Q: Which surface of the target, an OmpR/PhoB-type domain-containing protein from Pseudoalteromonas citrea, does this 94-residue minibinder cover?

Target: MLDKTTCRLISRTETLELEHKQVVALTLLSDNAGNVVKKSDILDAVWPDTVVSEDAIYVLINSLRNILKDNARKPKYIKTISGKGYLWALLIK

Starting binder: SEELARYLFYYFINNEREEARRLYRKFLRYLKRNGKISEEEVEEYIREEEEYLEEYEEELDKDQYYDLYGDIANVMVKYFSSVEELKEVLEELQ

Modelled complex:
């Protein structure tokens, strides 16, 4: 469970502190579960006032996978849709 | 830790693809030499990388390439306790 106010990810076994950008990205993906979220949408949500390269997205997504103990090649949570963006693969609940 | 994984990920993706493959193999041999993984684990890690590359006939797009080395970075950081330790190892491998 993501606590947006405290930037914490709460699981059955632990509570993890998240950076603000990680919270924004995770929220965007999970709120749009089942639908592809474009890289441009992630850029606009996470870096609304800054021009950054797409490389920043790859770093951010990989950091989220690390926190979730996910695997890009066999995803449980974040699936890469090549050339488009990312998909929250679990329909939560 | 996430900081370790981020540092290692940048280390791999800031290189051309053939160089990244070479650095990964040196990294695995370092881990074996220092008792952190077995030869069987070295072979398994290399096989997983090669299977992914072979699946796409080594014509990975940028997304697939970064997915590969992102996964690798996230697994490899468990063998280190600090960013400083990781940095020293990576400098030596250069």
């Amino acid at each position: 469970m993501l606590d947006k106010t405290t930037c914490r990810l709460i699981s059955r076994t632990e509570t993890l502190e998240l950076e603000h950008k990680q919270v924004v990205a995770l929220t965007l993906l999970s709120d749009n579960a089942g639908n592809v979220v474009k890289k441009s949408d992630i850029l606009d949500a996470v870096w609304p006032d800054t021009v950054v390269s797409e490389d920043a997205i790859y770093v951010l997504i990989n950091s989220l996978r690390n926190i979730l103990k996910d695997n890009a090649r066999k995803p449980k949570y974040i699936k890469t849709i090549s050339g488009k963006g990312y998909l929250w693969a679990l329909l939560i609940k | 830790s996430e900081e370790l994984a981020r540092y290692l990920f940048y280390y791999f993706i800031n290189n051309e693809r053939e160089e990244a493959r070479r650095l990964y193999r040196k990294f695995l041999r370092y881990l074996k030499r220092n008792g952190k993984i077995s030869e069987e684990e070295v072979e398994e890690y290399i096989r997983e990388e090669e299977e992914y590359l072979e699946e796409y006939e080594e014509e990975l797009d940028k997304d697939q390439y970064y997915d590969l080395y992102g996964d690798i970075a996230n697994v490899m950081v468990k063998y280190f306790s600090s960013v400083e330790e990781l940095k020293e190892v990576l400098e030596e491998l250069q």

A: Its first and fourth helices cover the target helix running from Asp55 to Asn66 and reach nearby loops. All structures and effects here come from comparing computer predictions, not from measurement.

Q: The first step pairs A5S in helix 1 with G70W in helix 4. Both original residues graze target Asn62, and Ala5 also target Asn66. Does the variant retain, exceed or fall short of the parent sequence's binding?

A: It falls short in the prediction. Trp70 lies against target Val59 and Asn62, while Ser5 makes no lasting contact. The added bulk may shift the binder, but either substitution could be responsible.

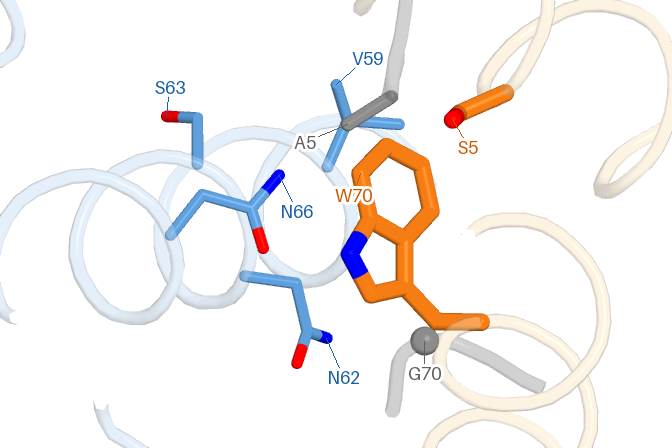
G70W and A5S near target Val59, Asn62, Ser63 and Asn66, with old side chains gray, new ones orange and target residues blue. Only one of the repeated predictions is pictured each time, with dashes for its possible hydrogen bonds; some don't hold up in repeat predictions, and the text doesn't count them.

Q: Binder Tyr52, in helix 3, rests on target Arg73. In helix 4, Lys62 and Asp67 form salt bridges with target Asp55 and Arg65, respectively. Do Y52F, K62L and D67E weaken or strengthen the grip?

A: They greatly weaken the predicted grip, leaving no reliable placement. Leucine cannot form a salt bridge, and glutamate may overreach, though the effects cannot be separated.

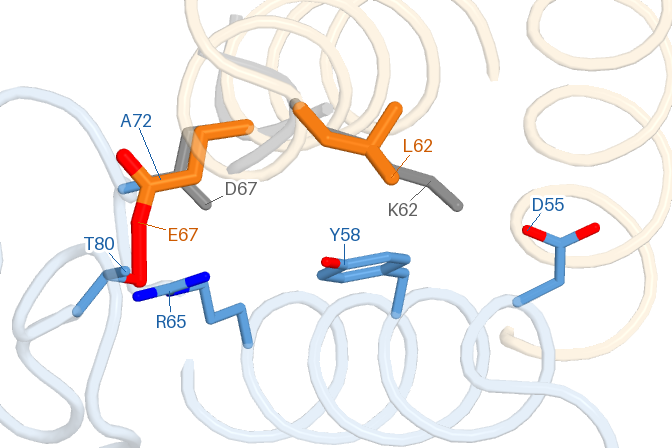
D67E and K62L with target Asp55, Tyr58, Arg65, Ala72 and Thr80.

Q: In helix 4, Asp63 pairs with target Lys39 and hydrogen-bonds to target Tyr58 and the Gly83 backbone. Binder Tyr66 leans on that same tyrosine. What do D63N and Y66L do to binding?

A: They weaken predicted binding. Leu66 still touches target Tyr58, and Asn63 hydrogen-bonds to target Lys39 and Tyr58, but the salt bridge and backbone bond disappear. The lost charge or the lost ring could account for it.

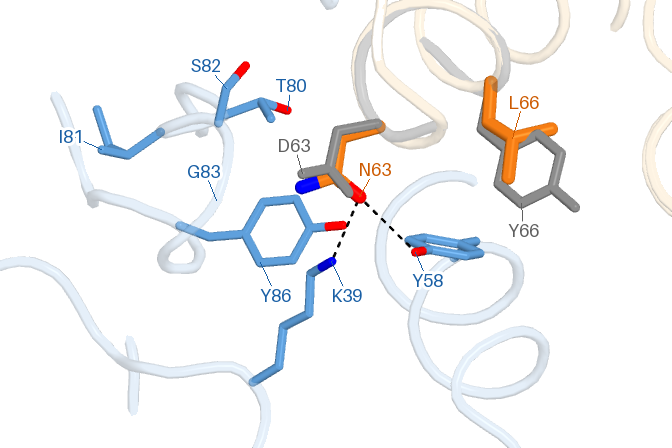
D63N and Y66L with target Lys39, Tyr58, Thr80 and Gly83.

Q: Val77, in helix 4, has no persistent target contact. Does V77A lose affinity?

A: No, it gains predicted affinity and becomes the parent sequence. Ala77 makes no lasting contact either, but binder Glu2 now touches target Asn66. Perhaps the smaller side chain lets the helices settle differently.

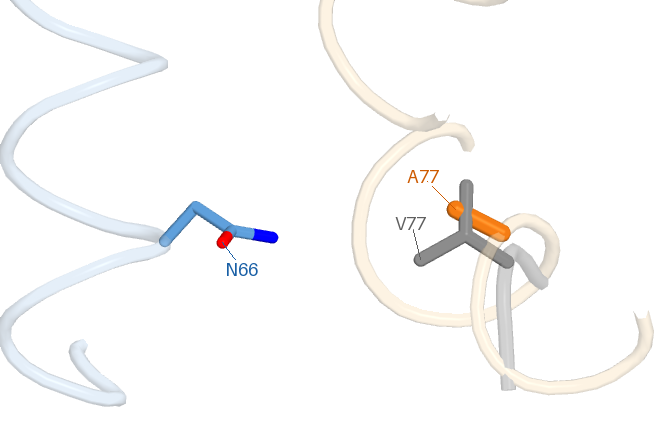
V77A near target Asn66.

Q: In helix 4, Asp71 binds the backbone of target Ala72 and Arg73 and pairs with that arginine's charge. Binder Asn74 hydrogen-bonds to target Asn62 and Asn66. How does a variant with D71E and N74R compare?

A: It falls far short in predicted binding. Glu71 only hydrogen-bonds to target Asn71, Arg74 loses the bond to target Asn66, and binder Leu68 leaves target Arg73. Longer side chains probably fit this short-range network poorly.

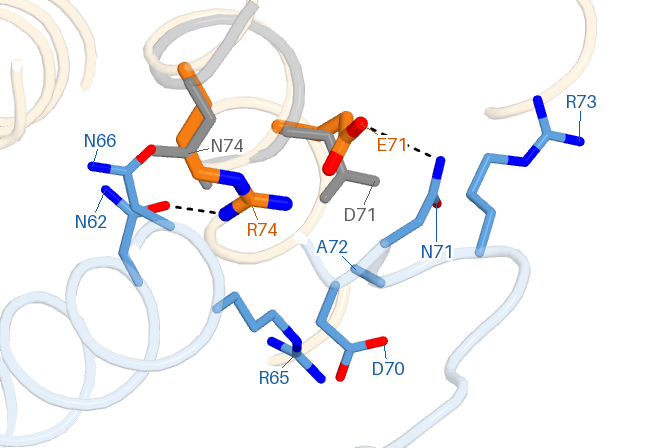
N74R and D71E with target Asn62, Asn66, Asn71, Ala72 and Arg73.

Q: Besides pairing with target Arg65, binder Asp67 hydrogen-bonds to target Thr80 and touches Ala72 there. Does D67Y weaken or strengthen the grip?

A: It sharply weakens the modelled grip, and no dependable arrangement emerges. The site probably needs a compact acid, which also fits the earlier result with D67E.

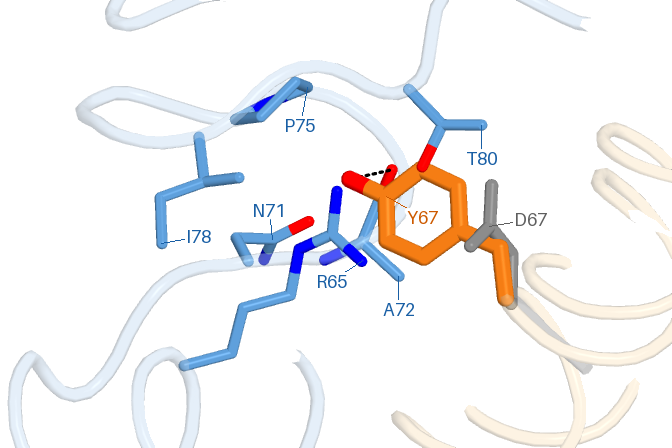
D67Y with target Arg65, Ala72 and Thr80.

Q: Glu2, in helix 1, touches target Ser63 and Asn66 near the like-charged Glu19. What does E2R do alongside D71Q, which alters the acid gripping target Arg73?

A: The pair weakens predicted binding. Arg2 reaches the target's Glu17 backbone and Ile67. Gln71 keeps the bond to target Ala72 but loses those to Arg73, which may outweigh any relief of repulsion.

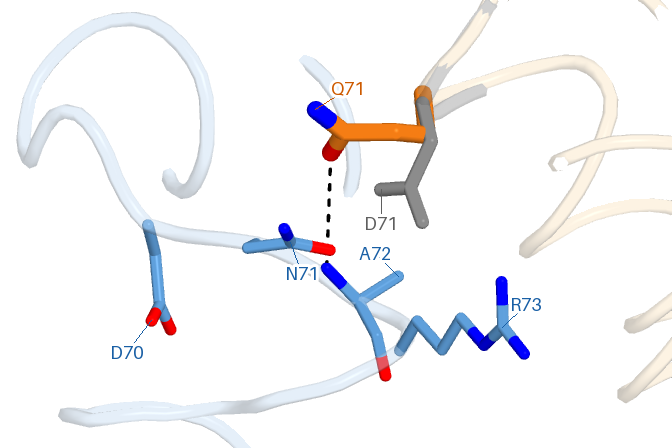
D71Q with target Asp70, Asn71, Ala72 and Arg73.

Q: E2D, D71G and N74R revisit the binder's contacts with target Ser63, Arg73 and Asn62, respectively. Is affinity lost?

A: Yes, predicted affinity drops steeply, with no trustworthy binding position. Glycine has no side chain to hold the target loop, a plausible cause among these substitutions.

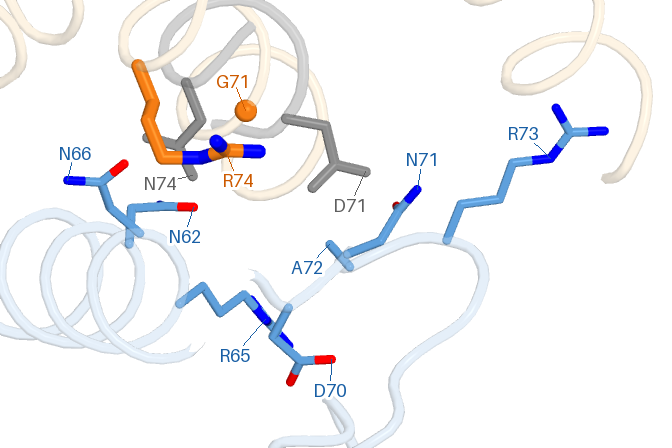
D71G and N74R with target Asn62, Asn66, Ala72 and Arg73.

Q: I13M, L23M and V75E alter residues in helices 1, 2 and 4 that lack stable target contacts. Does this variant match the parent sequence?

A: It exceeds it in predicted binding, and all three carry forward. Met13 reaches target Asp55 and Val59, and binder Glu2 gains a hydrogen bond to target Ser63. Met23 and Glu75 stay off the interface. Methionine's flexible reach may extend the nonpolar patch, but its contribution is not isolated.

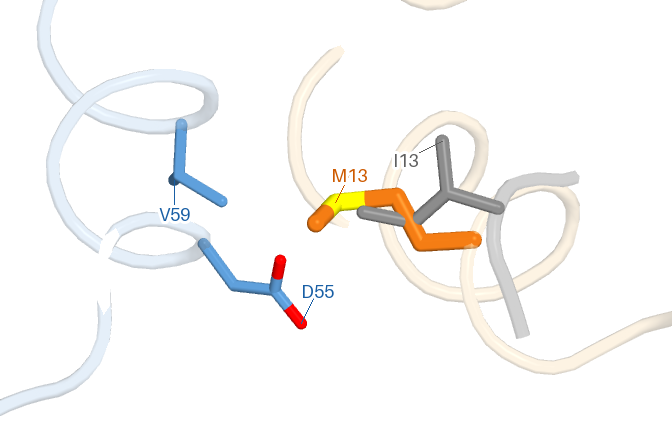
I13M with target Asp55 and Val59.

Q: Arg6, in helix 1, pairs with target Glu19 and touches target Val59. Does R6Y weaken or strengthen the grip when combined with E2N and D71W, at the contacts with target Ser63 and Arg73?

A: The combination weakens the predicted grip. Asn2 and Tyr6 hydrogen-bond to target Asn66 and Gln22, respectively, while Trp71 only skims the surface. Binder Glu51 picks up target Arg73, apparently without making up for the lost salt bridges.

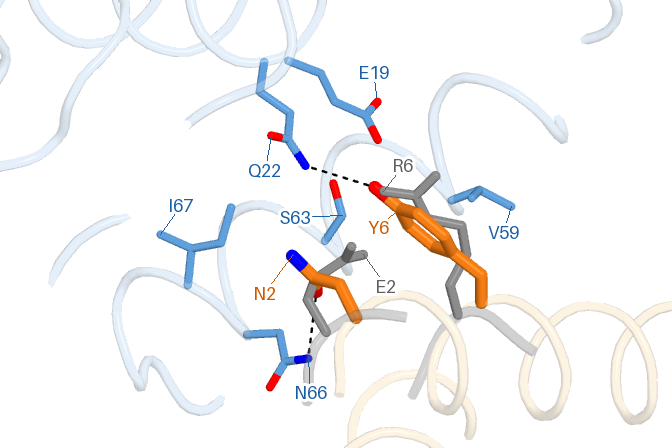
E2N and R6Y with target Glu19, Gln22, Val59, Ser63 and Asn66.

Q: Asn15 and Glu57 sit in binder loops, without regular target contact. What do N15I and E57G do?

A: They strengthen predicted binding and join the parent sequence. Neither new residue engages the target, so the contacts leave this gain unexplained.

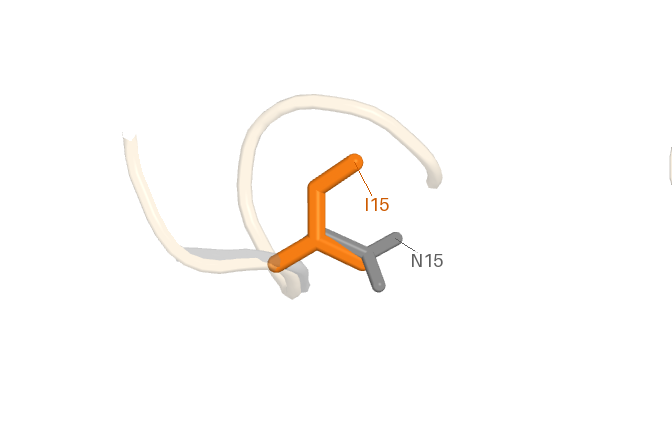
N15I, with no target residue close enough to draw.

Q: Binder Tyr66 rests on target Tyr58, and binder Asn74 links target Asn62 and Asn66. Does a variant with Y66L and N74Q lose affinity?

A: Yes, a great deal, as modelled. Leu66 keeps its contact, but Gln74 trades target Asn62 for the target's Asp70 backbone, and binder Glu2 leaves target Ser63. Glutamine may be too long, although Y66L also featured in an earlier decline.

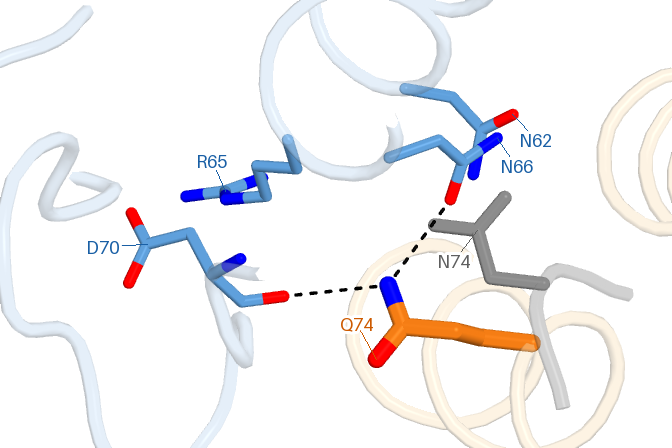
N74Q with target Asn62, Arg65, Asn66 and Asp70.

Q: Binder Met13 now covers target Asp55, Tyr58 and Val59, while binder Asp63 pairs with target Lys39. Where do M13N and D63H leave binding?

A: Far below the parent sequence's, by prediction. Asn13 loses its hold, and His63 turns toward target Thr80 and Tyr86, giving up Lys39. Lost nonpolar packing and lost charge pairing probably both matter.

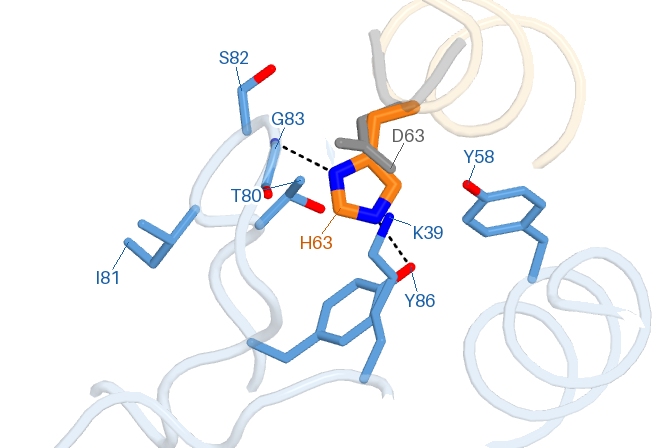
D63H with target Lys39, Tyr58, Thr80 and Tyr86.

Q: Binder Ala5 brushes target Asn66, and binder Asp71 holds the target loop at Ala72 and Arg73. Do A5N and D71T weaken or strengthen the grip?

A: They weaken the computed grip. Asn5 hydrogen-bonds to target Asn66, but Thr71 hardly reaches the loop. Binder Glu51 again pairs with target Arg73, seemingly a poor replacement for the aspartate's backbone bonds.

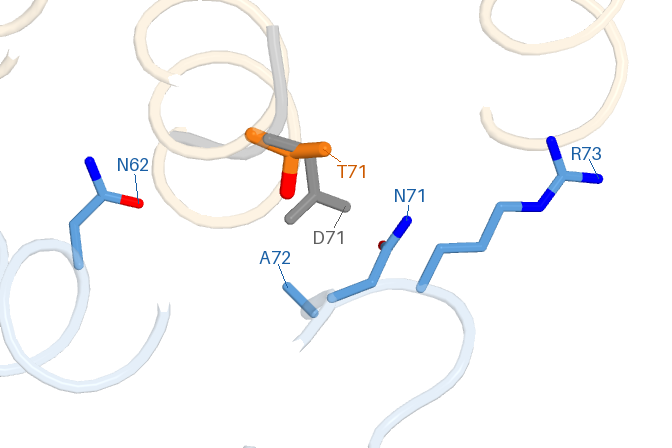
D71T with target Asn62, Asn71, Ala72 and Arg73.

Q: Phe9, in helix 1, nestles against target Tyr58, Val59 and Asn62, and binder Tyr52 against target Arg73. What do F9H and Y52T do?

A: They greatly weaken predicted binding. Both keep their partners, though binder Glu2 and Asn74 lose hydrogen bonds. Smaller, more polar side chains may touch the same residues yet bury less nonpolar surface.

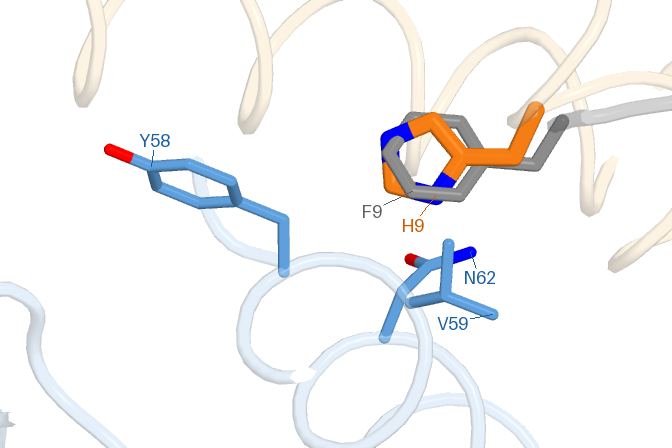
F9H with target Tyr58, Val59 and Asn62.

Q: Binder Gly70 only just reaches target Asn62. Does G70L lose affinity?

A: Yes, the predicted loss is large. Leu70 presses on target Asn62, while binder Glu2 leaves target Ser63. As with tryptophan, a side chain here may disturb the helix's close approach, though the contacts do not explain why the leucine variant suffers more.

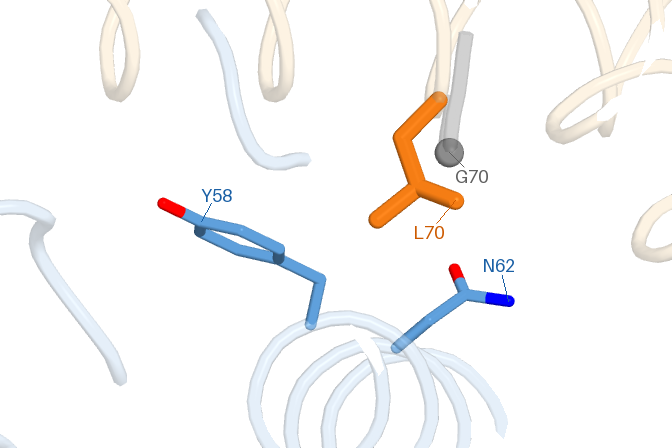
G70L with target Tyr58 and Asn62.

Q: A5L, R6L and F9H alter the helix 1 residues facing target Asn66, Glu19 and Tyr58, respectively. Does binding hold, rise or fall?

A: Predicted binding falls steeply. Leu5 meets target Asn66, but Leu6 loses the salt bridge and His9 keeps only target Asn62. Losing the packing around target Val59 probably contributes.

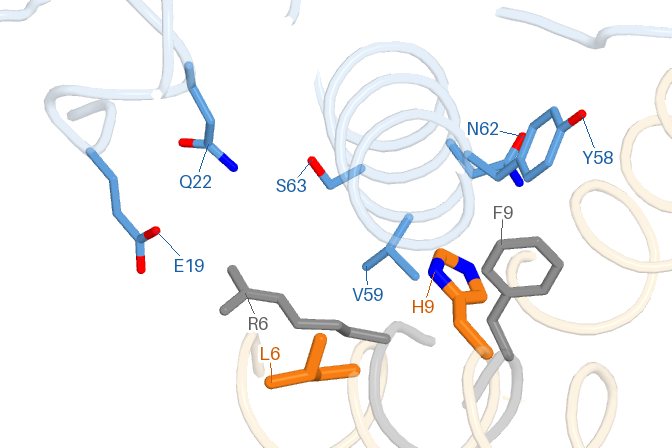
F9H and R6L with target Glu19, Tyr58, Val59 and Asn62.

Q: Does F9K alone, replacing the ring against target Tyr58, Val59 and Asn62, weaken or strengthen the grip?

A: It greatly weakens the expected grip. Lys9 retains target Val59 and Asn62 but loses Tyr58. Together with the histidine variants, this suggests the patch prefers a nonpolar ring.

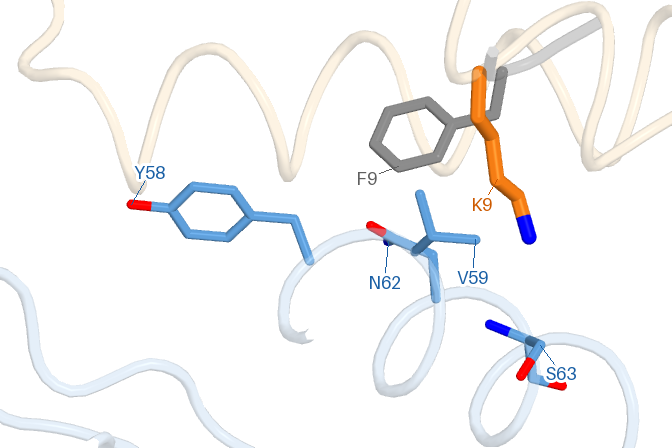
F9K with target Tyr58, Val59, Asn62 and Ser63.

Q: What does A5P do, where the binder's alanine lightly touches target Asn66?

A: Nothing notable: predicted binding holds steady, and the parent sequence stays. Pro5 makes the same light contact, although binder Glu2 and Asn74 lose hydrogen bonds to target Ser63 and Asn66. Proline is probably tolerated this near the start of a helix.

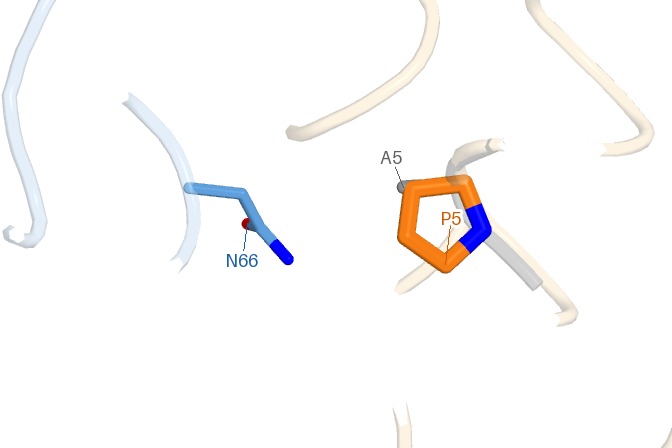
A5P near target Asn66.

Q: Which design comes out best?

A: The one carrying I13M, N15I, L23M, E57G, V75E and V77A, with a confidently modelled interface and far better predicted binding than the start.

Its sequence: SEELARYLFYYFMNIEREEARRMYRKFLRYLKRNGKISEEEVEEYIREEEEYLEEYGEELDKDQYYDLYGDIANEMAKYFSSVEELKEVLEELQ

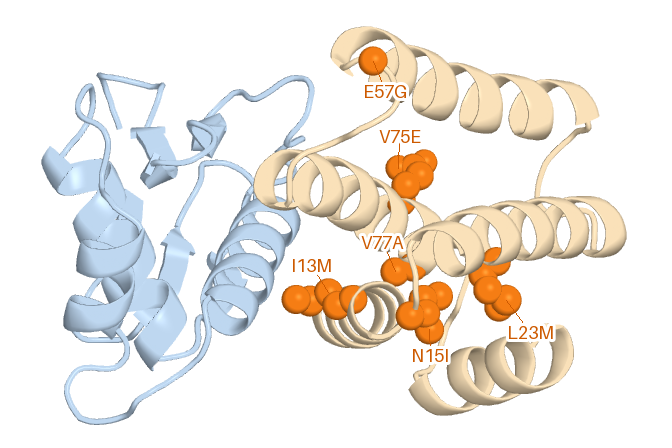
The whole final complex, with the target pale blue, the binder pale orange and side chains that differ from the start as orange spheres.

Q: What does this target want from a binder?

A: The predictions favor nonpolar cover over target Tyr58 and Val59, supplied by binder Phe9, Met13 and Tyr66. Around it they favor short acids: binder Asp63 for target Lys39, Asp67 for target Arg65 and Thr80, and Asp71 for target Arg73 and its loop backbone. Binder Arg6 and Lys62 complement target Glu19 and Asp55, and binder Asn74 suits the target's Asn62 and Asn66.

They disfavor lengthening or neutralizing those acids, making binder position 9 polar, and adding bulk at binder Gly70. The evidence is firmest for Phe9, Asp67 and Gly70, each changed alone. Every predicted gain comes from positions that previously lacked a stable target contact, so the favored approach is to preserve the established contacts and vary the residues around them.